Shaping a minibinder to the helices of GreA

How can a small protein hold a surface where acidic and basic side chains crowd around patches of hydrocarbon? That is the problem posed by this largely helical site on the bacterial transcription elongation factor GreA. All structures and changes in binding here are computed predictions, with no measurement to confirm them.

The target sequence: MSKKHLLTQEGLEKLKKELDLLTGQRRKEVIERIQEAVAHGDLSENADYAQAKEEQSFIEGRIQELEEILKNAEIIKAGGHSNIVTVGSTVKVHANGSERSYTIVGSNEANPAAGKISNESVVGQKLLGSKRGDKVSIETPGGKSMYEVLEIS

The starting binder, whose interface spans two helices: SKKEIKKIRKKIIRKIFGGFRRIFFKIFRKFYKEFRKENGKDFEANSELWQFFGEVMELLKKLEKKLMKN

Folding the sequences together gives this model.
Amino acid sequence: MSKKHLLTQEGLEKLKKELDLLTGQRRKEVIERIQEAVAHGDLSENADYAQAKEEQSFIEGRIQELEEILKNAEIIKAGGHSNIVTVGSTVKVHANGSERSYTIVGSNEANPAAGKISNESVVGQKLLGSKRGDKVSIETPGGKSMYEVLEIS
Amino acid sequence: SKKEIKKIRKKIIRKIFGGFRRIFFKIFRKFYKEFRKENGKDFEANSELWQFFGEVMELLKKLEKKLMKN
Repeated sequence: MSKKHLLTQEGLEKLKKELDLLTGQRRKEVIERIQEAVAHGDLSENADYAQAKEEQSFIEGRIQELEEILKNAEIIKAGGHSNIVTVGSTVKVHANGSERSYTIVGSNEANPAAGKISNESVVGQKLLGSKRGDKVSIETPGGKSMYEVLEIS
Repeated sequence: SKKEIKKIRKKIIRKIFGGFRRIFFKIFRKFYKEFRKENGKDFEANSELWQFFGEVMELLKKLEKKLMKN
């Protein structure tokens, strides 16, 4: 999937820092453990070798994921475009014959009972970047639902 | 002999820390995959979980090295 990833500047910096740590220190440490396990002479039955190889694959997969995110990142800035859903926006939607309002907030401010949903939740992520008039398909426990963005404030 | 005791100590330490890394890795991966199902695009939370993973692995490396010195 080559969709753009919306990040704040702070979020971008955090991911870059993680990538640096993984490609440097973490990758090196796993390679060293693989080399130490080889020194035992019986690789096919060495649980330490098997675990280290699995961890290496796990780390390399994360590295590839971070590289993809950073390659396709778009920096969002606070303010400026009231016609695009951003963190801090209140979004009025139409779904299944009724209207609802959601305020997109940071994870620490989420309160679903008050209509404050995390920018990092499934619903929040689908609504971020939407414009008035957009129709967004969201997976719910009852199946797929279509949300039409009515207003952004 | 002294050499044999040190060799046994090193084998025991290696087995214990290897076992702990295996168990921790399995548990972490299970919970991380479950977290990703609903929070896959929560890039900062995912990054924080990876930081936790790295911190545990680093601590284990330091402790193992400390015990191997003696």

Every substitution is made in the binder. Each design is built from and compared with the template, meaning the best design so far.

Q: Suppose tyrosine 32 to phenylalanine were introduced. What would happen to binding?

A: It would likely weaken greatly. Either ring, on the first helix, rests against the target's Phe58. The missing hydroxyl may suit the polar surroundings, but the contacts do not explain so large a loss.

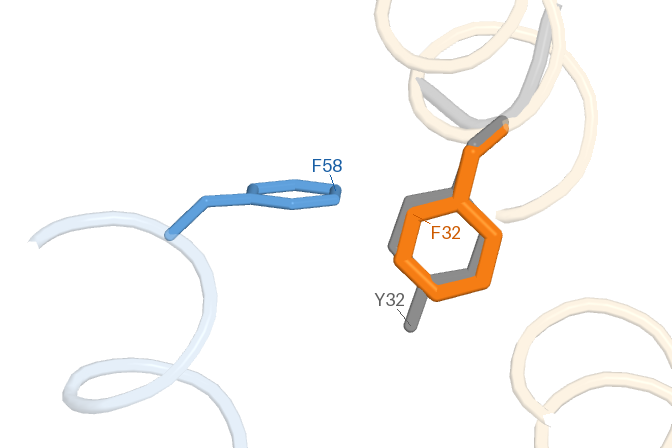
Tyrosine 32 to phenylalanine beside target Phe58, with the old binder overlaid on the new pose, the old side chain gray, the new orange and target residues blue. These views use one predicted model apiece and draw its polar contacts as dashes; the text counts only contacts that most of the models share.

Q: How do arginine 21 to tyrosine and phenylalanine 43 to histidine together change binding?

A: They are predicted to leave it about as is, so the template stays. Tyr21 keeps arginine's contact with target Arg33 without the like charge. On the second helix, His43 still nestles among the target's His5, Leu7, Leu15 and Ile69, and adds a hydrogen bond to His5. Opposing effects could be cancelling.

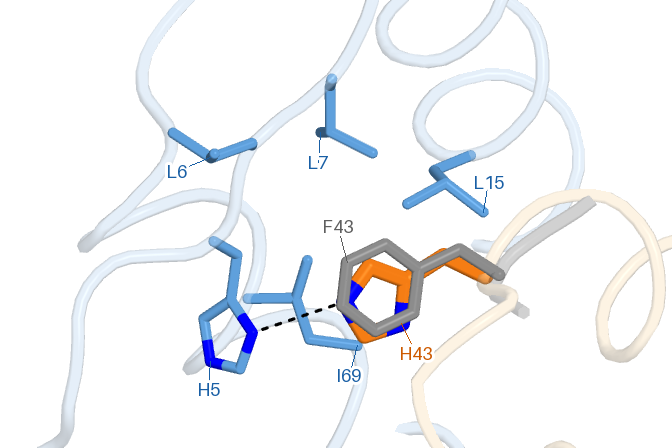
Phenylalanine 43 to histidine among target His5, Leu7, Leu15 and Ile69.

Q: With arginine 14 to isoleucine and arginine 29 to glutamine, would the binder lose grip?

A: Yes, its predicted grip loosens. On the first helix, Ile14 gives up arginine's contact with target His40 and only grazes Asp48, while Gln29 still meets target Phe58. Either substitution could be responsible.

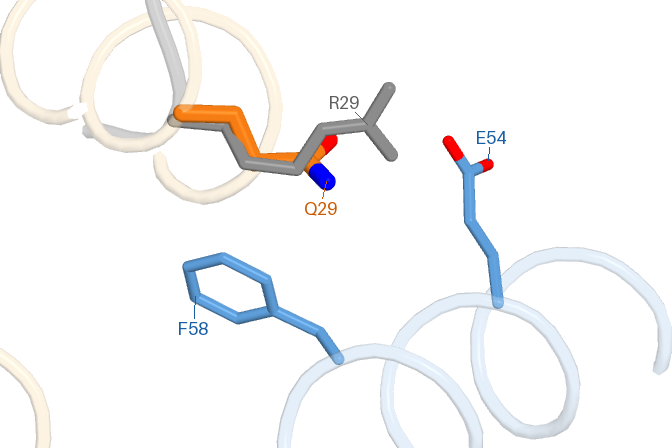
Arginine 29 to glutamine near target Glu54 and Phe58.

Q: Suppose we make arginine 14 to asparagine and methionine 57 to tyrosine. What follows?

A: Binding would probably weaken sharply. In the template, Arg14 leans on target His40, and Met57 skims target Gln51 and Glu55. The variant cannot be placed reliably, so its contacts offer no explanation.

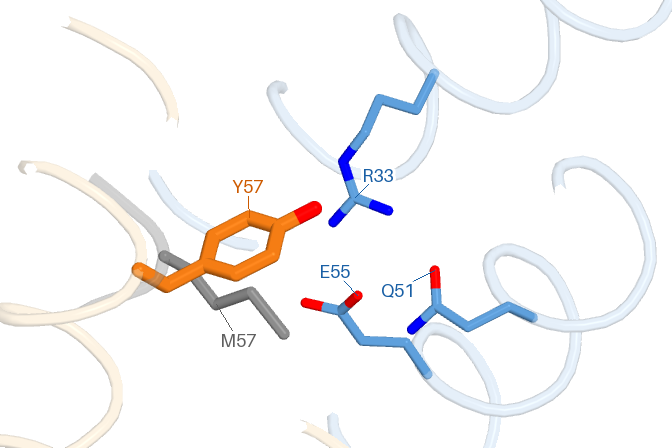
Methionine 57 to tyrosine, overlaid on the earlier pose, near target Arg33, Gln51 and Glu55.

Q: How does phenylalanine 25 to isoleucine change binding?

A: It severely erodes predicted binding. Phe25, on the first helix, spreads across the target's Glu54, Glu55 and Phe58. Isoleucine misses Glu54, and the binder's Arg22 loses its salt bridge to target Asp48. A broad ring seems to fit this surface better than a branched chain.

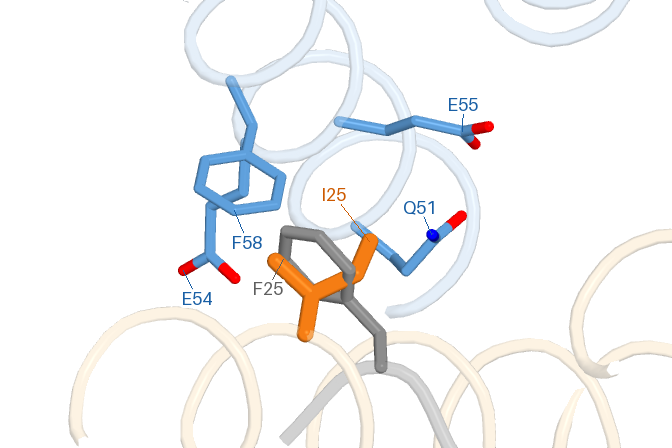
Phenylalanine 25 to isoleucine near target Glu54, Glu55 and Phe58.

Q: Would arginine 21 to glutamine with phenylalanine 25 to arginine loosen the grip?

A: Yes, the computed loss is large. Gln21 leaves target Arg33. Arg25 keeps target Phe58 and forms a salt bridge with Glu54, but the binder repositions, and its Arg22 trades target Asp48 for Glu54. New charge pairs apparently cannot repay the lost packing.

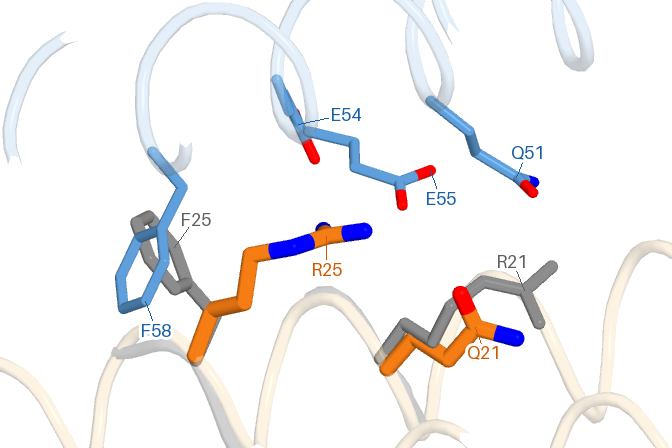
Phenylalanine 25 to arginine and arginine 21 to glutamine near target Glu54, Glu55 and Phe58, with the old binder overlaid on the new pose.

Q: Suppose aspartate 42 to serine were introduced. What would happen?

A: Binding would likely weaken. Asp42, in the loop between the helices, touches target Glu120 despite their like charges. Serine makes no lasting contact, and the binder's Glu48 loses its salt bridge to target Lys14. Aspartate may help position the start of the second helix.

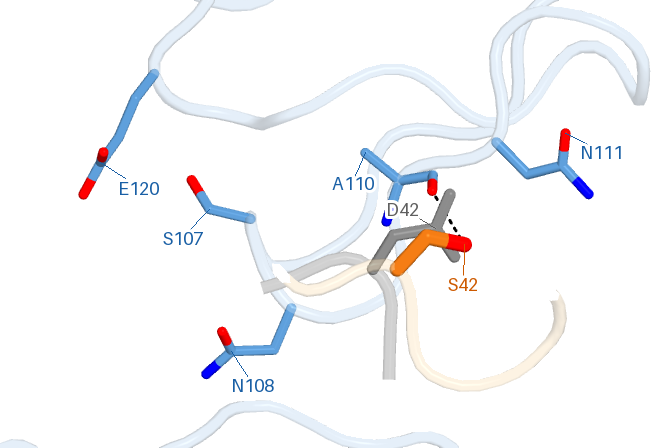
Aspartate 42 to serine near target Asn108, Asn111 and Glu120.

Q: What do arginine 22 to methionine and lysine 61 to tyrosine do to binding?

A: They erode it in the prediction. Met22 keeps target Gln51 but loses Ala47 and the Asp48 salt bridge. On the second helix, Tyr61 replaces salt bridges to target Glu29 and Glu32 with a hydrogen bond to Glu32. Both remove charge pairing, so the cost cannot be assigned.

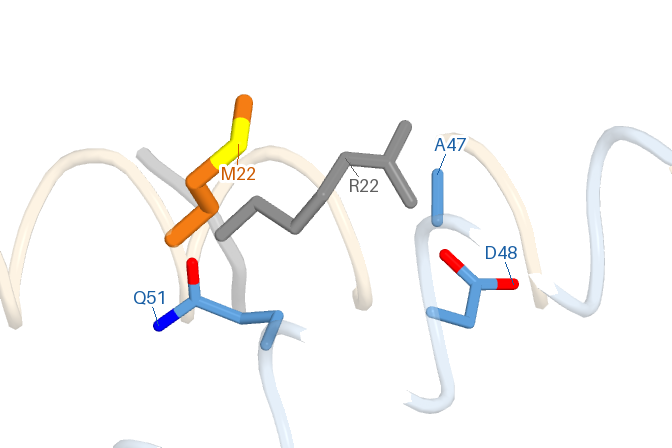
Arginine 22 to methionine near target Ala47, Asp48 and Gln51.

Q: Would a variant with glycine 18 to methionine and phenylalanine 25 to asparagine lose grip?

A: Yes, its modelled grip loosens greatly. Glycine hardly reaches target Asp48, whereas Met18 lies against Ala47 and Asp48, which the binder's Arg22 abandons. Asn25 merely brushes the surface the ring covered. Crowding and lost packing may both contribute.

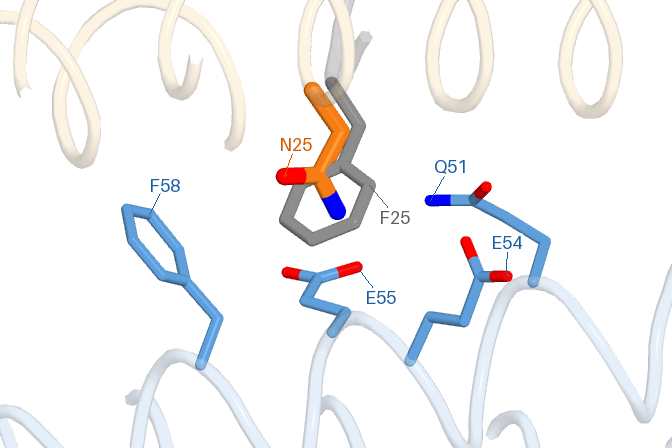
Phenylalanine 25 to asparagine near target Gln51, Glu55 and Phe58.

Q: Suppose the substitution is arginine 22 to alanine. What happens?

A: Binding would probably weaken. Like methionine, alanine retains target Gln51 but loses Ala47 and Asp48. Made alone, this substitution suggests that arginine's reach and positive charge are useful here.

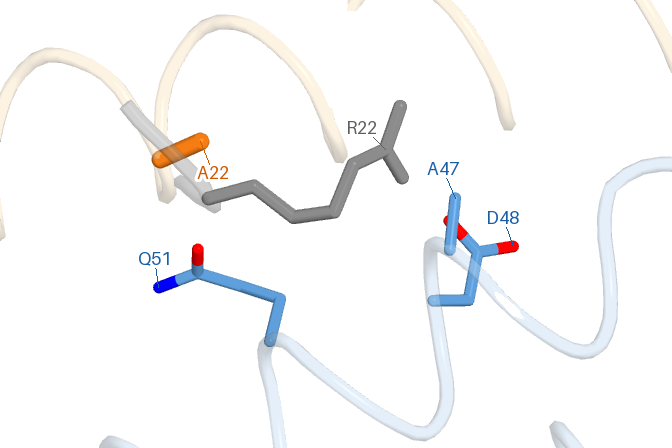
Arginine 22 to alanine near target Ala47, Asp48 and Gln51.

Q: How does arginine 21 to glutamine alone change binding?

A: It sharply erodes predicted binding. Glutamine removes a like-charge pairing but scarcely reaches target Arg33, and the binder's Phe53 leaves target Glu55. Arginine's flat end can stack against another arginine. Since the design with Tyr21 kept that contact and held level, packing may matter more than charge.

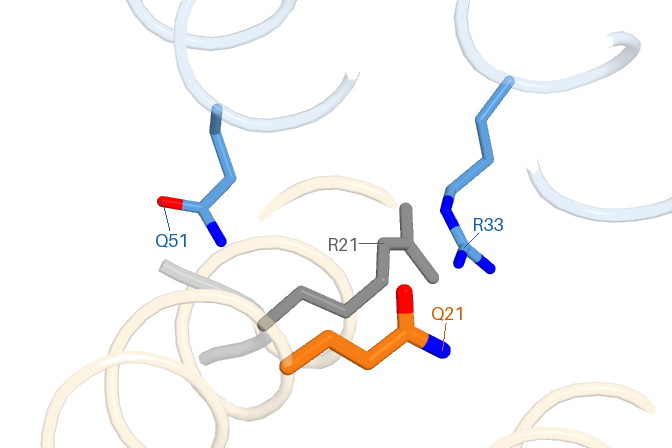
Arginine 21 to glutamine near target Arg33 and Gln51.

Q: Would arginine 36 to lysine with phenylalanine 53 to asparagine cost the binder its grip?

A: Yes, a much looser grip is expected. Lys36 preserves the salt bridge to target Glu65. Asn53 swaps packing against target Glu55 for a hydrogen bond to Arg26, which loses its bonds to the binder's Gly54 backbone and Glu58. That disruption is a plausible cause, though neither substitution is isolated.

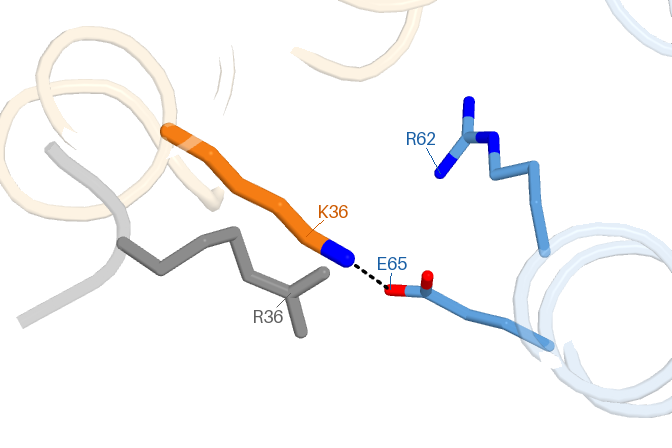
Arginine 36 to lysine near target Arg62 and Glu65.

Q: Suppose phenylalanine 43 to tyrosine were introduced. What would happen?

A: Binding would likely improve, and this design becomes the template. The ring stays among the target's His5, Leu7, Leu15 and Ile69 and gains a hydrogen bond to His5. Histidine made that bond too, but tyrosine probably pairs it with better hydrophobic filling.

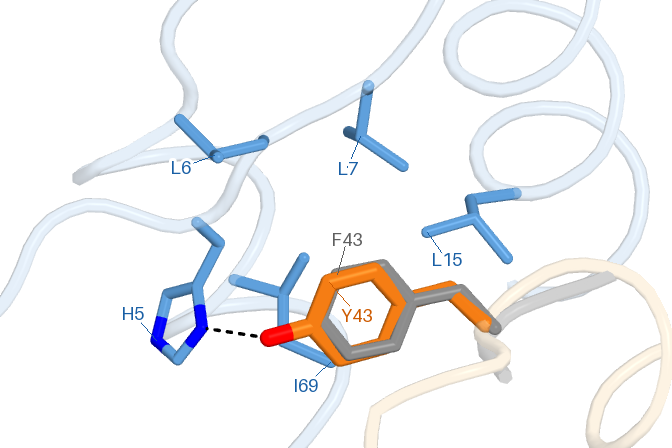
Phenylalanine 43 to tyrosine among target His5, Leu7, Leu15 and Ile69.

Q: How do arginine 14 to glutamate and serine 47 to tyrosine change binding?

A: They erode computed binding. Glu14 loses arginine's packing and hydrogen bond with target His40. Ser47 touched target Lys14 and hydrogen-bonded to Glu18; tyrosine instead lies along Lys17, Glu18 and Leu21, and the binder settles differently. Added bulk, reversed charge or both may be at fault.

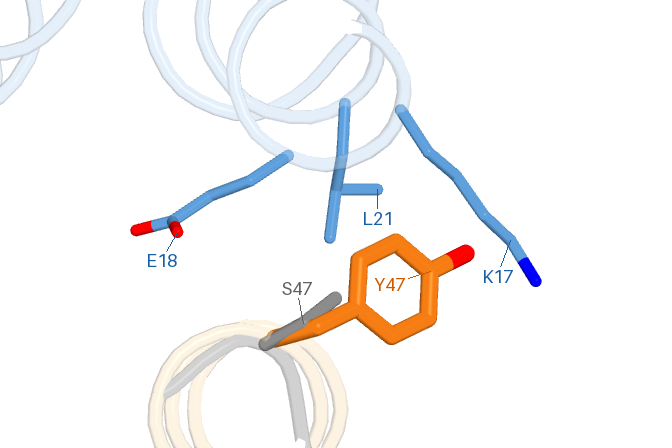
Serine 47 to tyrosine near target Lys17, Glu18 and Leu21, with the old binder overlaid on the new pose.

Q: With arginine 21 to tryptophan and tyrosine 32 to tryptophan, would the grip loosen?

A: Yes, the prediction shows a large loss. Trp21 moves from target Arg33 to Gln51, and Trp32 from target Phe58 to Arg62. The binder's Arg22 also loses its usual partners. These large rings seem unable to sit where their predecessors did.

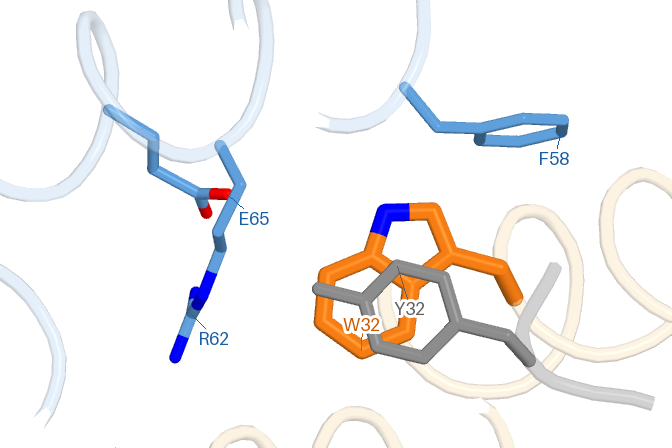
Tyrosine 32 to tryptophan near target Phe58, Arg62 and Glu65.

Q: Suppose we introduce glutamate 58 to serine and lysine 61 to histidine. What follows?

A: Binding would likely improve, and both substitutions enter the template. Ser58 gives up a salt bridge to target Arg26, keeps a hydrogen bond to Gln25 and adds one to Glu29. His61 still lies against target Glu29 and meets Glu32 through a hydrogen bond instead of a salt bridge. Removing negative charge near these glutamates may help, but the credit belongs to the pair.

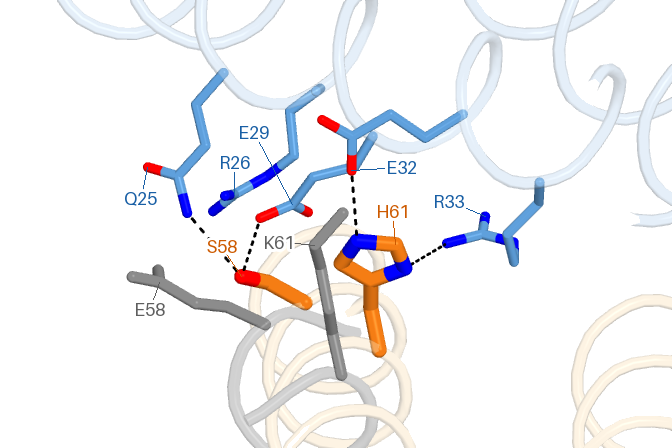
Glutamate 58 to serine and lysine 61 to histidine near target Gln25, Arg26, Glu29 and Glu32.

Q: How does alanine 45 to asparagine change binding?

A: It leaves predicted binding about as is, and the template stands. Neither side chain, early in the second helix, keeps contact with the target, which probably explains the indifference.

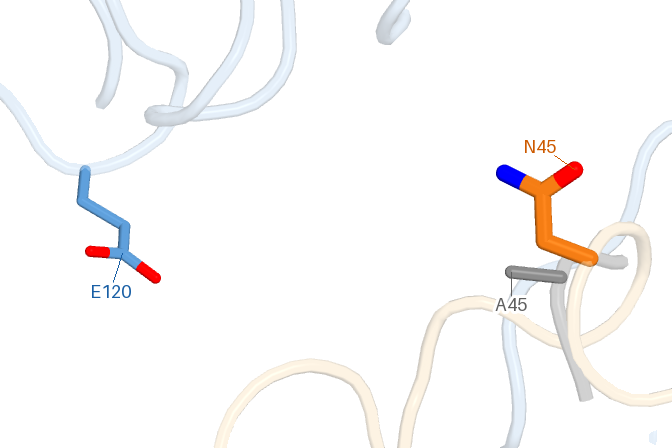
Alanine 45 to asparagine with target Glu120.

The best design carries phenylalanine 43 to tyrosine, glutamate 58 to serine and lysine 61 to histidine. It has a confidently modelled interface and is predicted to bind far better than the start.

Its sequence: SKKEIKKIRKKIIRKIFGGFRRIFFKIFRKFYKEFRKENGKDYEANSELWQFFGEVMSLLHKLEKKLMKN

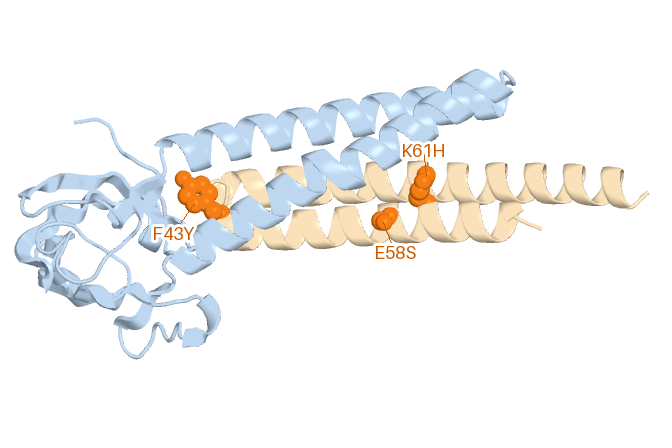
The final complex, with the target pale blue, the binder pale orange and side chains that differ from the start as orange spheres.

What does this target want? The predictions favor aromatic rings around its Phe58, especially the binder's Phe25 and Tyr32, accompanied by Phe28, Phe53 and Trp50, of which Phe28 and Trp50 were never varied. They favor tyrosine at binder position 43, filling a hydrophobic patch while bonding to target His5.

Around that core, they favor binder Arg22 for target Asp48, a long or flat side chain at 21 against target Arg33, and Asp42 in the loop. Evidence from paired substitutions supports keeping binder Arg14 by target His40 and placing polar Ser58 and His61 by target Gln25, Glu29 and Glu32. The predictions discourage replacing the ring at binder position 25, dropping the hydroxyl at 32, and removing a like-charge pairing at the expense of its packing.